An arginine stands out among the leucines of a helix near the N-terminus of StHsp14.0, a small heat shock protein from Sulfolobaceae. This helix and nearby loops form the target site for a 68-residue, two-helix minibinder. None of the binders was made or assayed; all structures and outcomes are computed.

Target sequence: MYYLGKELQKRSEELSRGFYELVYPPVDMYEEGGYLVVVADLAGFNKEKIKARVSGQNELIIEAEREITEPGVKYLTQRPKYVRKVIRLPYNVAKDAEISGKYENGVLTIRIPIAGTSVIKIE

Starting binder: SMQEIMDSYNRLSNHLDYGEAVLEQLKDKKANGREITDDDISFFEEKILAPMVALLFEFMQLLRKAAQ

Predicted starting complex, target first:
């Protein structure tokens, strides 16, 4: 009986978490002032455990991981421990593009220059 | 009763079999370059996860009762 309960709880957890790990995080992508801006809701992660990179010139890959401990009987476990989001960009990113990222208040913001635009940082 | 526990186990297990098959279909869809749609999300949440939670709660209640 105890083992049966653990088996089904584990399967339930894996089903729920597996689905959300497939689709998480929600992402907006829009154009602003010569930039493609990608905004992801990624609350609850350590900044140092978040990685973002452009692959194949037209794919933005966001990866993150965390530890989550949930006590007691778990009925629904949607919060991802591991995130891998692949976002197809609408153009090829130049190899020398100056891409910036900011993680604040649980929101990841990535800015990618659109071709033919050079932006000079003013400090 | 033991029969109630096993009936509840089987209902949950069968539902999980179904849900796991749906998840694999969604993984395959994404692997083939197709997007997971809002309809896919709504279906999974409403038809897979919500019933799963209800079935799991029922099963766990039966187990707790049998342990007393």
């Amino acid at each position: 009986m105890y083992y049966l309960g653990k088996e089904l709880q584990k399967r339930s957890e894996e089903l729920s978490r597996g689905f959300y790990e497939l689709v998480y995080p929600p992402v907006d992508m829009y154009e602003e002032g010569g930039y493609l801006v990608v905004v992801a809701d990624l609350a609850g992660f350590n900044k140092e455990k978040i990685k973002a990179r452009v692959s194949g010139q037209n794919e933005l890959i966001i990866e993150a991981e965390r530890e989550i401990t949930e006590p007691g009987v778990k009925y629904l476990t949607q919060r991802p421990k591991y995130v891998r989001k692949v976002i197809r960009l609408p153009y090829n990113v130049a190899k020398d593009a100056e891409i910036s990222g900011k993680y604040e208040n649980g929101v990841l913001t990535i800015r990618i220059p659109i071709a033919g635009t050079s932006v000079i940082k003013i400090e | 009763s033991m029969q109630e526990i096993m009936d509840s186990y089987n209902r949950l297990s069968n539902h999980l079999d179904y849900g796991e098959a749906v998840l694999e279909q969604l993984k395959d869809k994404k692997a083939n370059g197709r997007e997971i749609t809002d309809d896919d999300i709504s279906f999974f949440e409403e038809k897979i996860l919500a019933p799963m939670v209800a079935l799991l709660f029922e099963f766990m209640q039966l187990l707790r009762k049998a342990a007393q």

Initially, binder Asp17 and Glu20 form salt bridges with that arginine, target Arg11, while nonpolar side chains from both binder helices cover target Leu8, Leu15 and Phe19. All mutations are in the binder. Each variant is made from and compared with the reference, the best design so far.

## Variant 1

The mutations p.Leu12Pro, p.Met52Gln and p.Phe59Trp alter both helices. Binder Leu12 rests on target Leu8, Met52 on target Ser12, and Phe59 on target Leu4, Gly5 and Leu8.

The variant ranks far worse and is discarded. Its placement on the target is too uncertain to assign contacts. Proline may disrupt helix 1, although the more polar glutamine and bulkier tryptophan could also contribute.

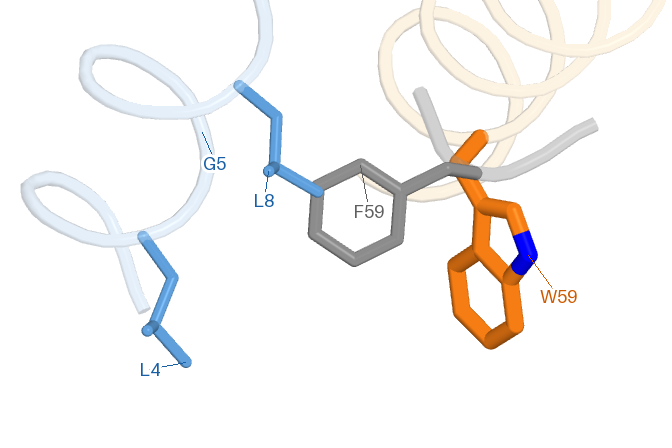
The p.Phe59Trp mutation is overlaid on the earlier design's pose, with the old side chain gray, the new one orange, and target Leu4, Gly5 and Leu8 blue. Only one of the repeated predictions is pictured each time, with dashes for its possible hydrogen bonds; some don't hold up in repeat predictions, and the text doesn't count them.

## Variant 2

Here p.Phe59Trp accompanies p.Leu16Ile and p.Leu49Val. In the reference, binder Phe59 covers target Leu4, Gly5 and Leu8, Leu16 meets target Arg11, and Leu49 spans target Ser16 and Leu76.

The modelled interface deteriorates, so the starting design stays. Binder Ile16 reaches target Leu8, Arg11 and Ser12, but Val49 only grazes target Leu76 and Gln78, and Trp59 retains just target Gly5. Hydrogen bonds to target Glu7 and Arg11 also disappear. Valine may be too short, or tryptophan too large, for close packing.

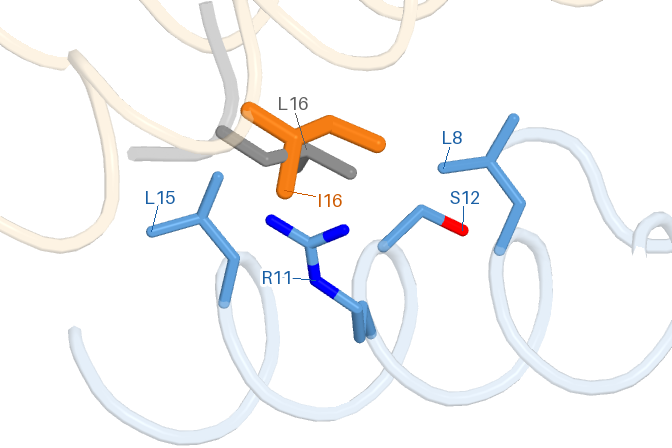
The p.Leu16Ile site is shown with target Leu8, Arg11, Ser12 and Leu15.

## Variant 3

This variant combines p.Tyr9Asn, p.Phe44Val and p.Ile48Leu. Binder Tyr9 lies against target Leu4 and Leu8 and hydrogen-bonds to Glu7. Binder Phe44 and Ile48 share target Leu15, with the former also touching target Phe19.

The ranking is essentially unchanged, and the mutations are not kept. Binder Asn9 retains only target Leu4, while Val44 and Leu48 both meet target Phe19. Repacking around that ring may offset the loss of two aromatic side chains.

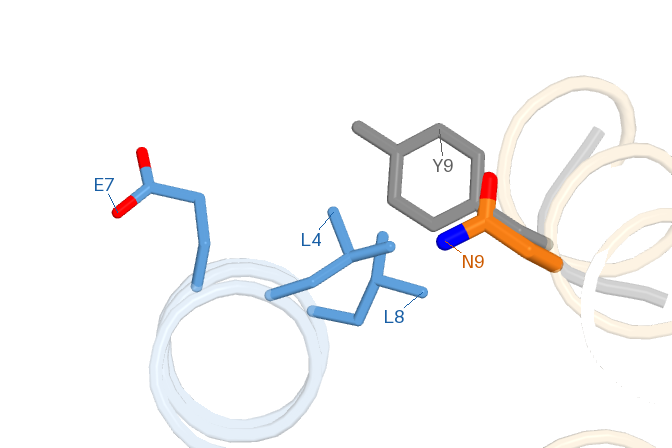
Target Leu4, Glu7 and Leu8 are drawn beside p.Tyr9Asn.

## Variant 4

The single mutation p.Phe59Leu replaces the helix 2 ring that lies on target Leu4, Gly5 and Leu8 with a smaller aliphatic group.

The modelled interface improves greatly, and this variant becomes the reference. Binder Leu59 only brushes target Gly5 and Leu8. However, binder Ser13 and Leu16 now reach target Leu8, and Leu49 reaches target Phe19, although hydrogen bonds to target Glu7 and Arg11 are lost. Glycine leaves the target backbone exposed here, and a large ring against it may prop the helices apart, whereas leucine could let them settle together.

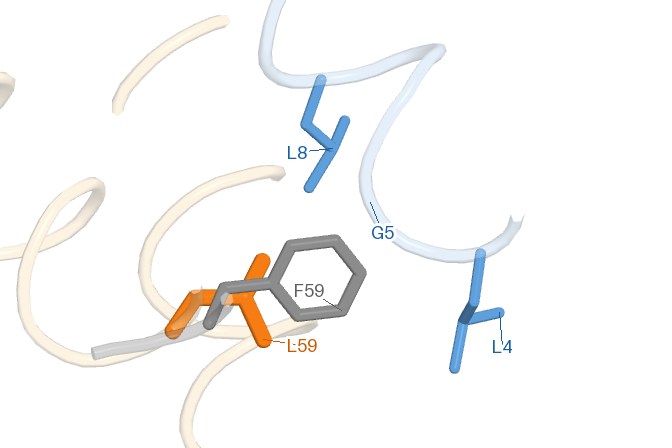
The p.Phe59Leu site appears with target Leu4, Gly5 and Leu8.

## Variant 5

The mutations are p.Leu16Ser, p.Asp17Tyr and p.Glu45Tyr. Binder Leu16 now contacts target Leu8, Arg11 and Ser12, Asp17 pairs with target Arg11, and Glu45 touches and hydrogen-bonds to target Tyr20.

This combination ranks far worse and is dropped. No reliable binding geometry emerges. Removing both nonpolar packing and a negative charge beside target Arg11 is a plausible cause, but cannot be separated from the change at binder position 45.

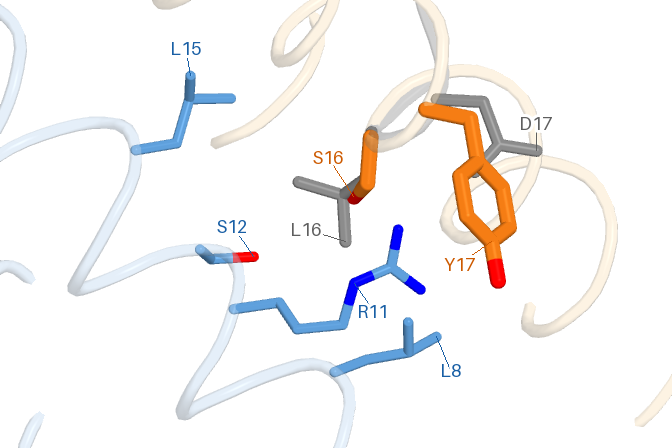
The mutations p.Leu16Ser and p.Asp17Tyr are shown with target Leu8, Arg11, Ser12 and Leu15.

## Variant 6

This variant carries p.Leu23Phe, p.Val53Ala and p.Leu63Glu. Binder Leu23 sits on target Leu15, Gly18 and Phe19, Val53 skims target Leu76, and Leu63 contacts target Met1.

It ranks better, and all three mutations enter the reference. Binder Phe23 keeps the leucine's partners and adds target Leu22, while Ala53 remains marginal. Binder Glu63 meets target Tyr2 and hydrogen-bonds to the Gly5 backbone, and binder Glu20 gains target Leu15. The ring may better fill the hollow over target Gly18, although no mutation is isolated here.

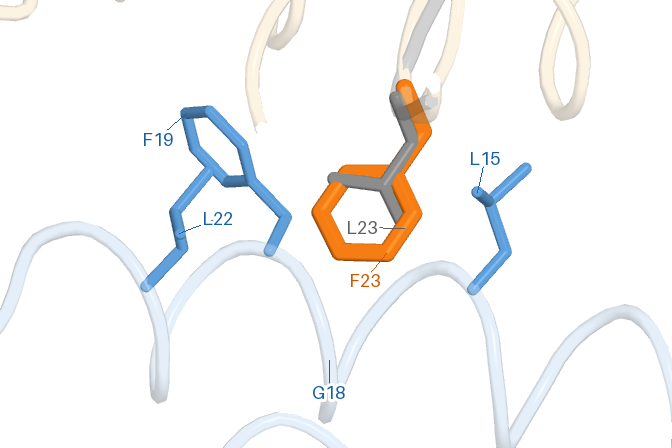
Target Leu15, Gly18, Phe19 and Leu22 are drawn around p.Leu23Phe.

## Variant 7

Near the end of helix 1, p.Lys30Ala truncates a lysine that leans on target Leu22 and hydrogen-bonds to the backbones of target Leu22 and Arg84.

The modelled interface holds about level, and the lysine stays. Binder Ala30 makes only glancing contact with target Leu22, which binder Lys27 also releases. The lost hydrogen bonds probably contribute little, as is common for flexible side chains competing with water.

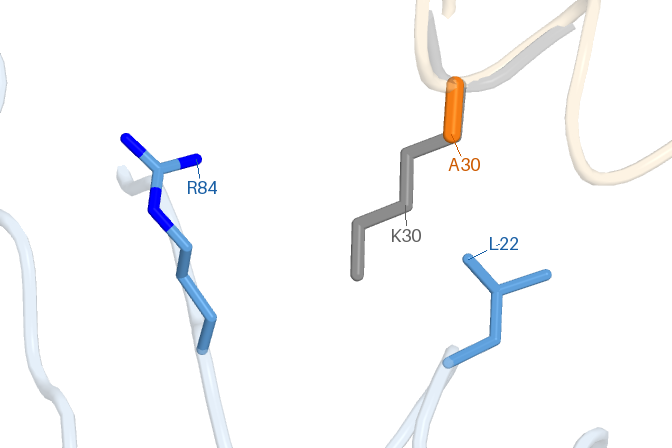
The p.Lys30Ala site is shown with target Leu22 and Arg84.

## Variant 8

Here p.Leu12Ile is joined by p.Glu45Ile and p.Leu49Met. Binder Leu12 touches target Leu8, Glu45 hydrogen-bonds to target Tyr20, and Leu49 lies against target Ser16, Phe19 and Tyr20.

The variant ranks worse and is set aside. Binder Ile12 and Met49 keep the same partners, but Ile45 loses target Tyr20 and scarcely reaches Phe19. Isoleucine's inability to replace the hydrogen bond may explain the result, though the other two side chains also change shape.

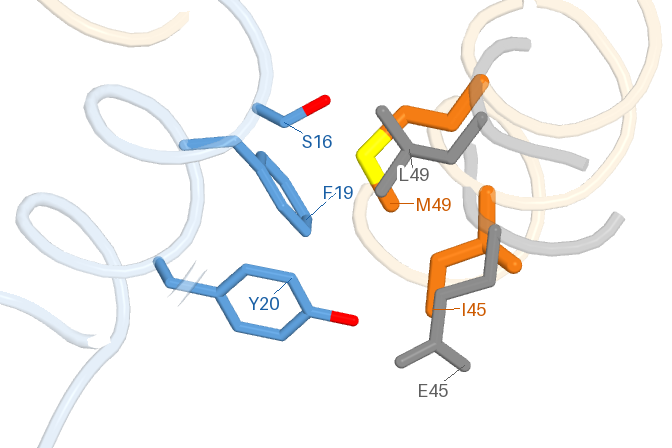
The mutations p.Leu49Met and p.Glu45Ile appear with target Ser16, Phe19 and Tyr20.

## Variant 9

The mutations p.Gly19Ser, p.Leu56Pro and p.Glu63Leu come together. Binder Gly19 lightly contacts target Leu15, Leu56 rests on target Gln9, and Glu63 engages target Tyr2 and the Gly5 backbone.

The modelled interface deteriorates sharply, and the reference stands. Binder Ser19 remains marginal, Pro56 has no persistent partner, and Leu63 keeps target Tyr2 without the hydrogen bond. Proline within helix 2 is the likeliest cause, because it lacks the amide hydrogen that a regular helix needs.

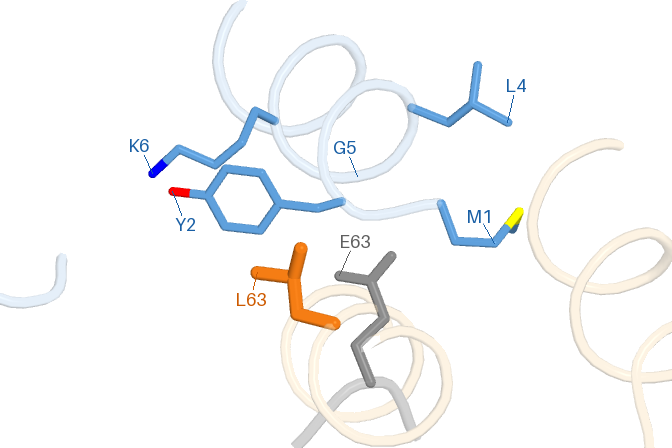
The p.Glu63Leu site is shown with target Met1, Tyr2, Leu4, Gly5 and Lys6.

## Variant 10

Two reversions, p.Phe23Leu and p.Glu63Leu, accompany p.Glu45Gln. Binder Phe23 covers target Leu15, Gly18, Phe19 and Leu22, Glu63 engages target Tyr2 and Gly5, and Glu45 bonds to target Tyr20.

The result ranks worse and is not retained. Binder Leu23 falls short of target Leu22, and Leu63 returns to target Met1, whereas Gln45 preserves the hydrogen bond to target Tyr20. Shorter reach at binder position 23 is a reasonable explanation, but the two lost charges may also matter.

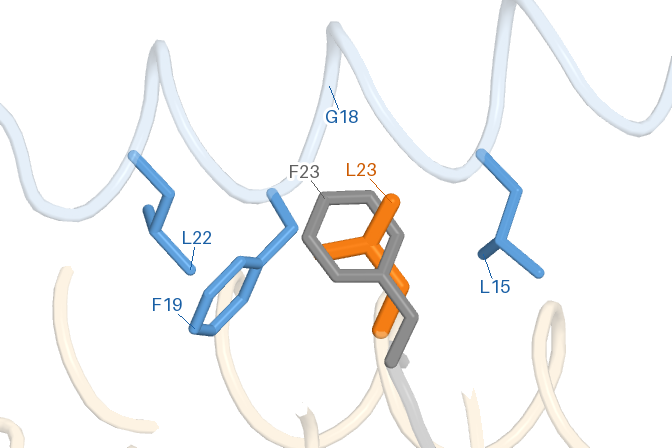
Target Leu15, Gly18, Phe19 and Leu22 are drawn beside p.Phe23Leu.

## Variant 11

In helix 2, p.Met60Ile puts a branched side chain in place of a methionine lying against target Tyr75.

The ranking hardly moves, and methionine is retained. Binder Ile60 meets the same tyrosine, suggesting that this loop contact does not demand a particular shape.

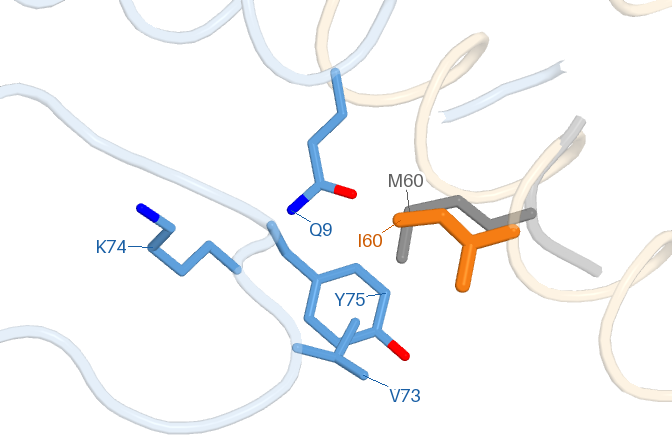
The p.Met60Ile site appears with target Gln9, Val73, Lys74 and Tyr75.

## Variant 12

The mutation p.Asp40Glu lengthens an acidic side chain early in helix 2 that has no lasting contact with the target.

The modelled interface is comparable, leaving the reference in place. Binder Glu40 also finds no partner, and its unchanged charge presumably gives the target little to distinguish.

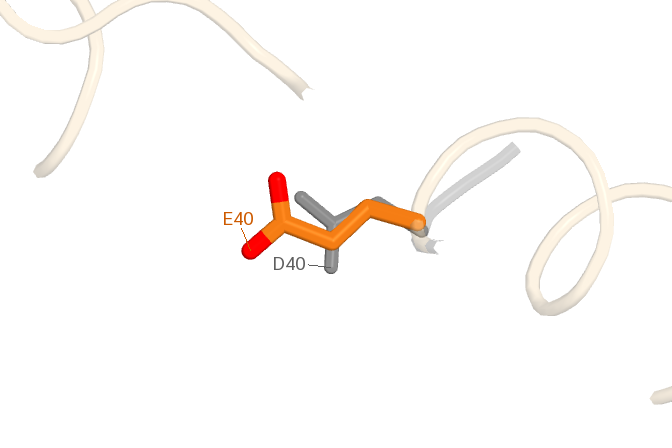
The p.Asp40Glu site has no target residue near enough to be drawn.

## Variant 13

With p.Phe23Met, a flexible chain replaces the helix 1 ring covering target Leu15, Gly18, Phe19 and Leu22.

The variant ranks alongside the reference, which keeps phenylalanine. Binder Met23 reaches all the same residues, including target Leu22, which leucine at this position misses. Nonpolar reach therefore seems more important than aromaticity.

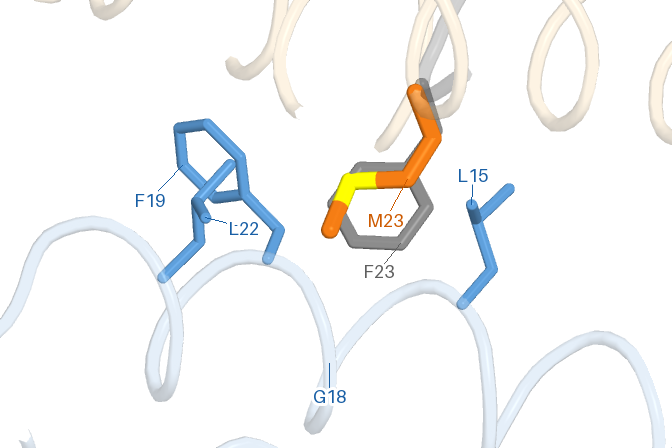
The p.Phe23Met site is shown with target Leu15, Gly18, Phe19 and Leu22.

## Variant 14

The mutation p.Met60Gln introduces a polar amide where methionine meets target Tyr75.

No appreciable change in rank follows, and glutamine is not adopted. Binder Gln60 only skirts target Gln9, Lys74 and Tyr75, so firm packing from this position probably adds little to predicted binding.

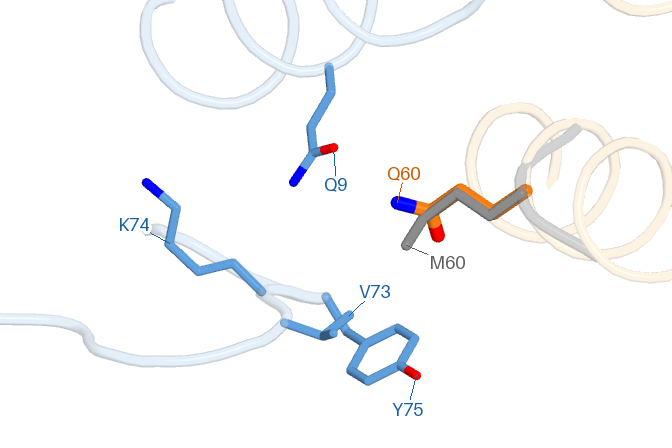
Target Gln9, Val73, Lys74 and Tyr75 are drawn near p.Met60Gln.

## Variant 15

Late in helix 2, p.Glu63Pro removes the glutamate that touches target Tyr2 and hydrogen-bonds to the Gly5 backbone.

The modelled interface fares about equally well, and the reference is unchanged. Binder Pro63 rests on target Met1 instead. The hydrogen bond thus appears dispensable, and proline may be tolerated because little helix remains beyond it.

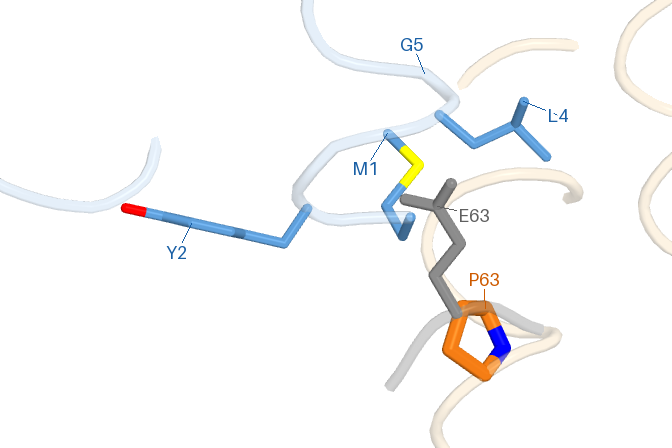
The p.Glu63Pro site appears with target Met1, Tyr2, Leu4 and Gly5.

## Variant 16

This variant combines p.Glu24Gln and p.Ala31Gly in helix 1 with p.Leu55Lys in helix 2. None of the original residues consistently touches the target.

It ranks about the same and is not carried forward. The replacements also lack stable target contacts, which probably explains why their altered charge and flexibility are tolerated.

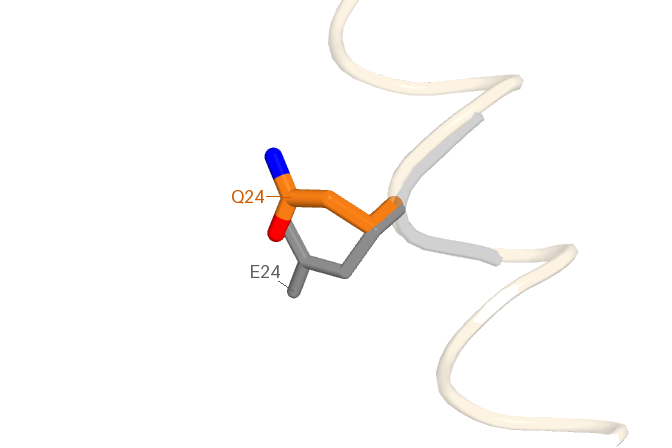
The p.Glu24Gln site is shown with no target residue close enough to draw.

## Variant 17

The mutation p.Phe44Met exchanges a helix 2 ring that contacts target Leu15 and Phe19 for a thioether chain.

The ranking is again level, and phenylalanine stays. Binder Met44 keeps both partners, suggesting that a flexible nonpolar group can cover this patch as well as a ring.

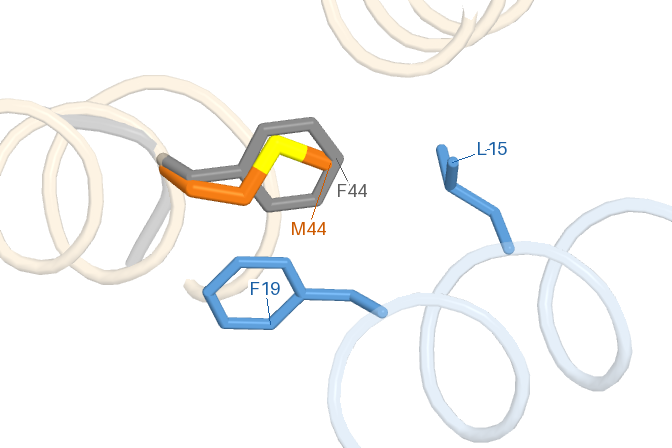
Target Leu15 and Phe19 are drawn beside p.Phe44Met.

## Final design and target preferences

The best design is variant 6, which carries p.Leu23Phe, p.Val53Ala, p.Phe59Leu and p.Leu63Glu. It ranks far better than the start, and its interface is predicted with confidence.

Final binder: SMQEIMDSYNRLSNHLDYGEAVFEQLKDKKANGREITDDDISFFEEKILAPMAALLFELMQLERKAAQ

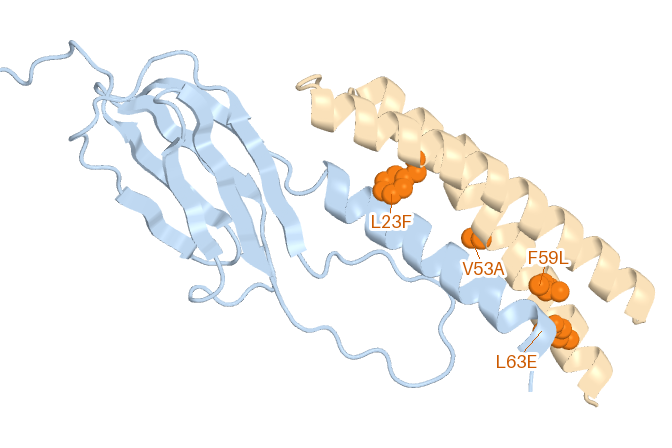
The final complex shows the target in pale blue and the binder in pale orange, with side chains that differ from the start as orange spheres.

The predictions favor continuous nonpolar cover along the target helix. Binder Tyr9, Leu12 and Leu16 gather around target Leu8, while binder Phe23, Leu26, Ile41, Phe44 and Leu49 surround target Phe19. Binder position 23 appears to need enough length to reach target Leu22, and phenylalanine or methionine serves both there and at position 44. The clearest preference is for leucine over phenylalanine at binder position 59, opposite target Gly5.

The favored design also keeps acidic binder residues at 17 and 20 beside target Arg11, and a hydrogen-bonding side chain at 45 for target Tyr20, although no variant isolates their contributions. Binder positions 30, 60 and 63 appear more permissive. The predictions argue against a large ring at binder position 59 and, on the weaker evidence of combined mutations, against proline at 12 or 56 and against stripping the packing and charge around target Arg11.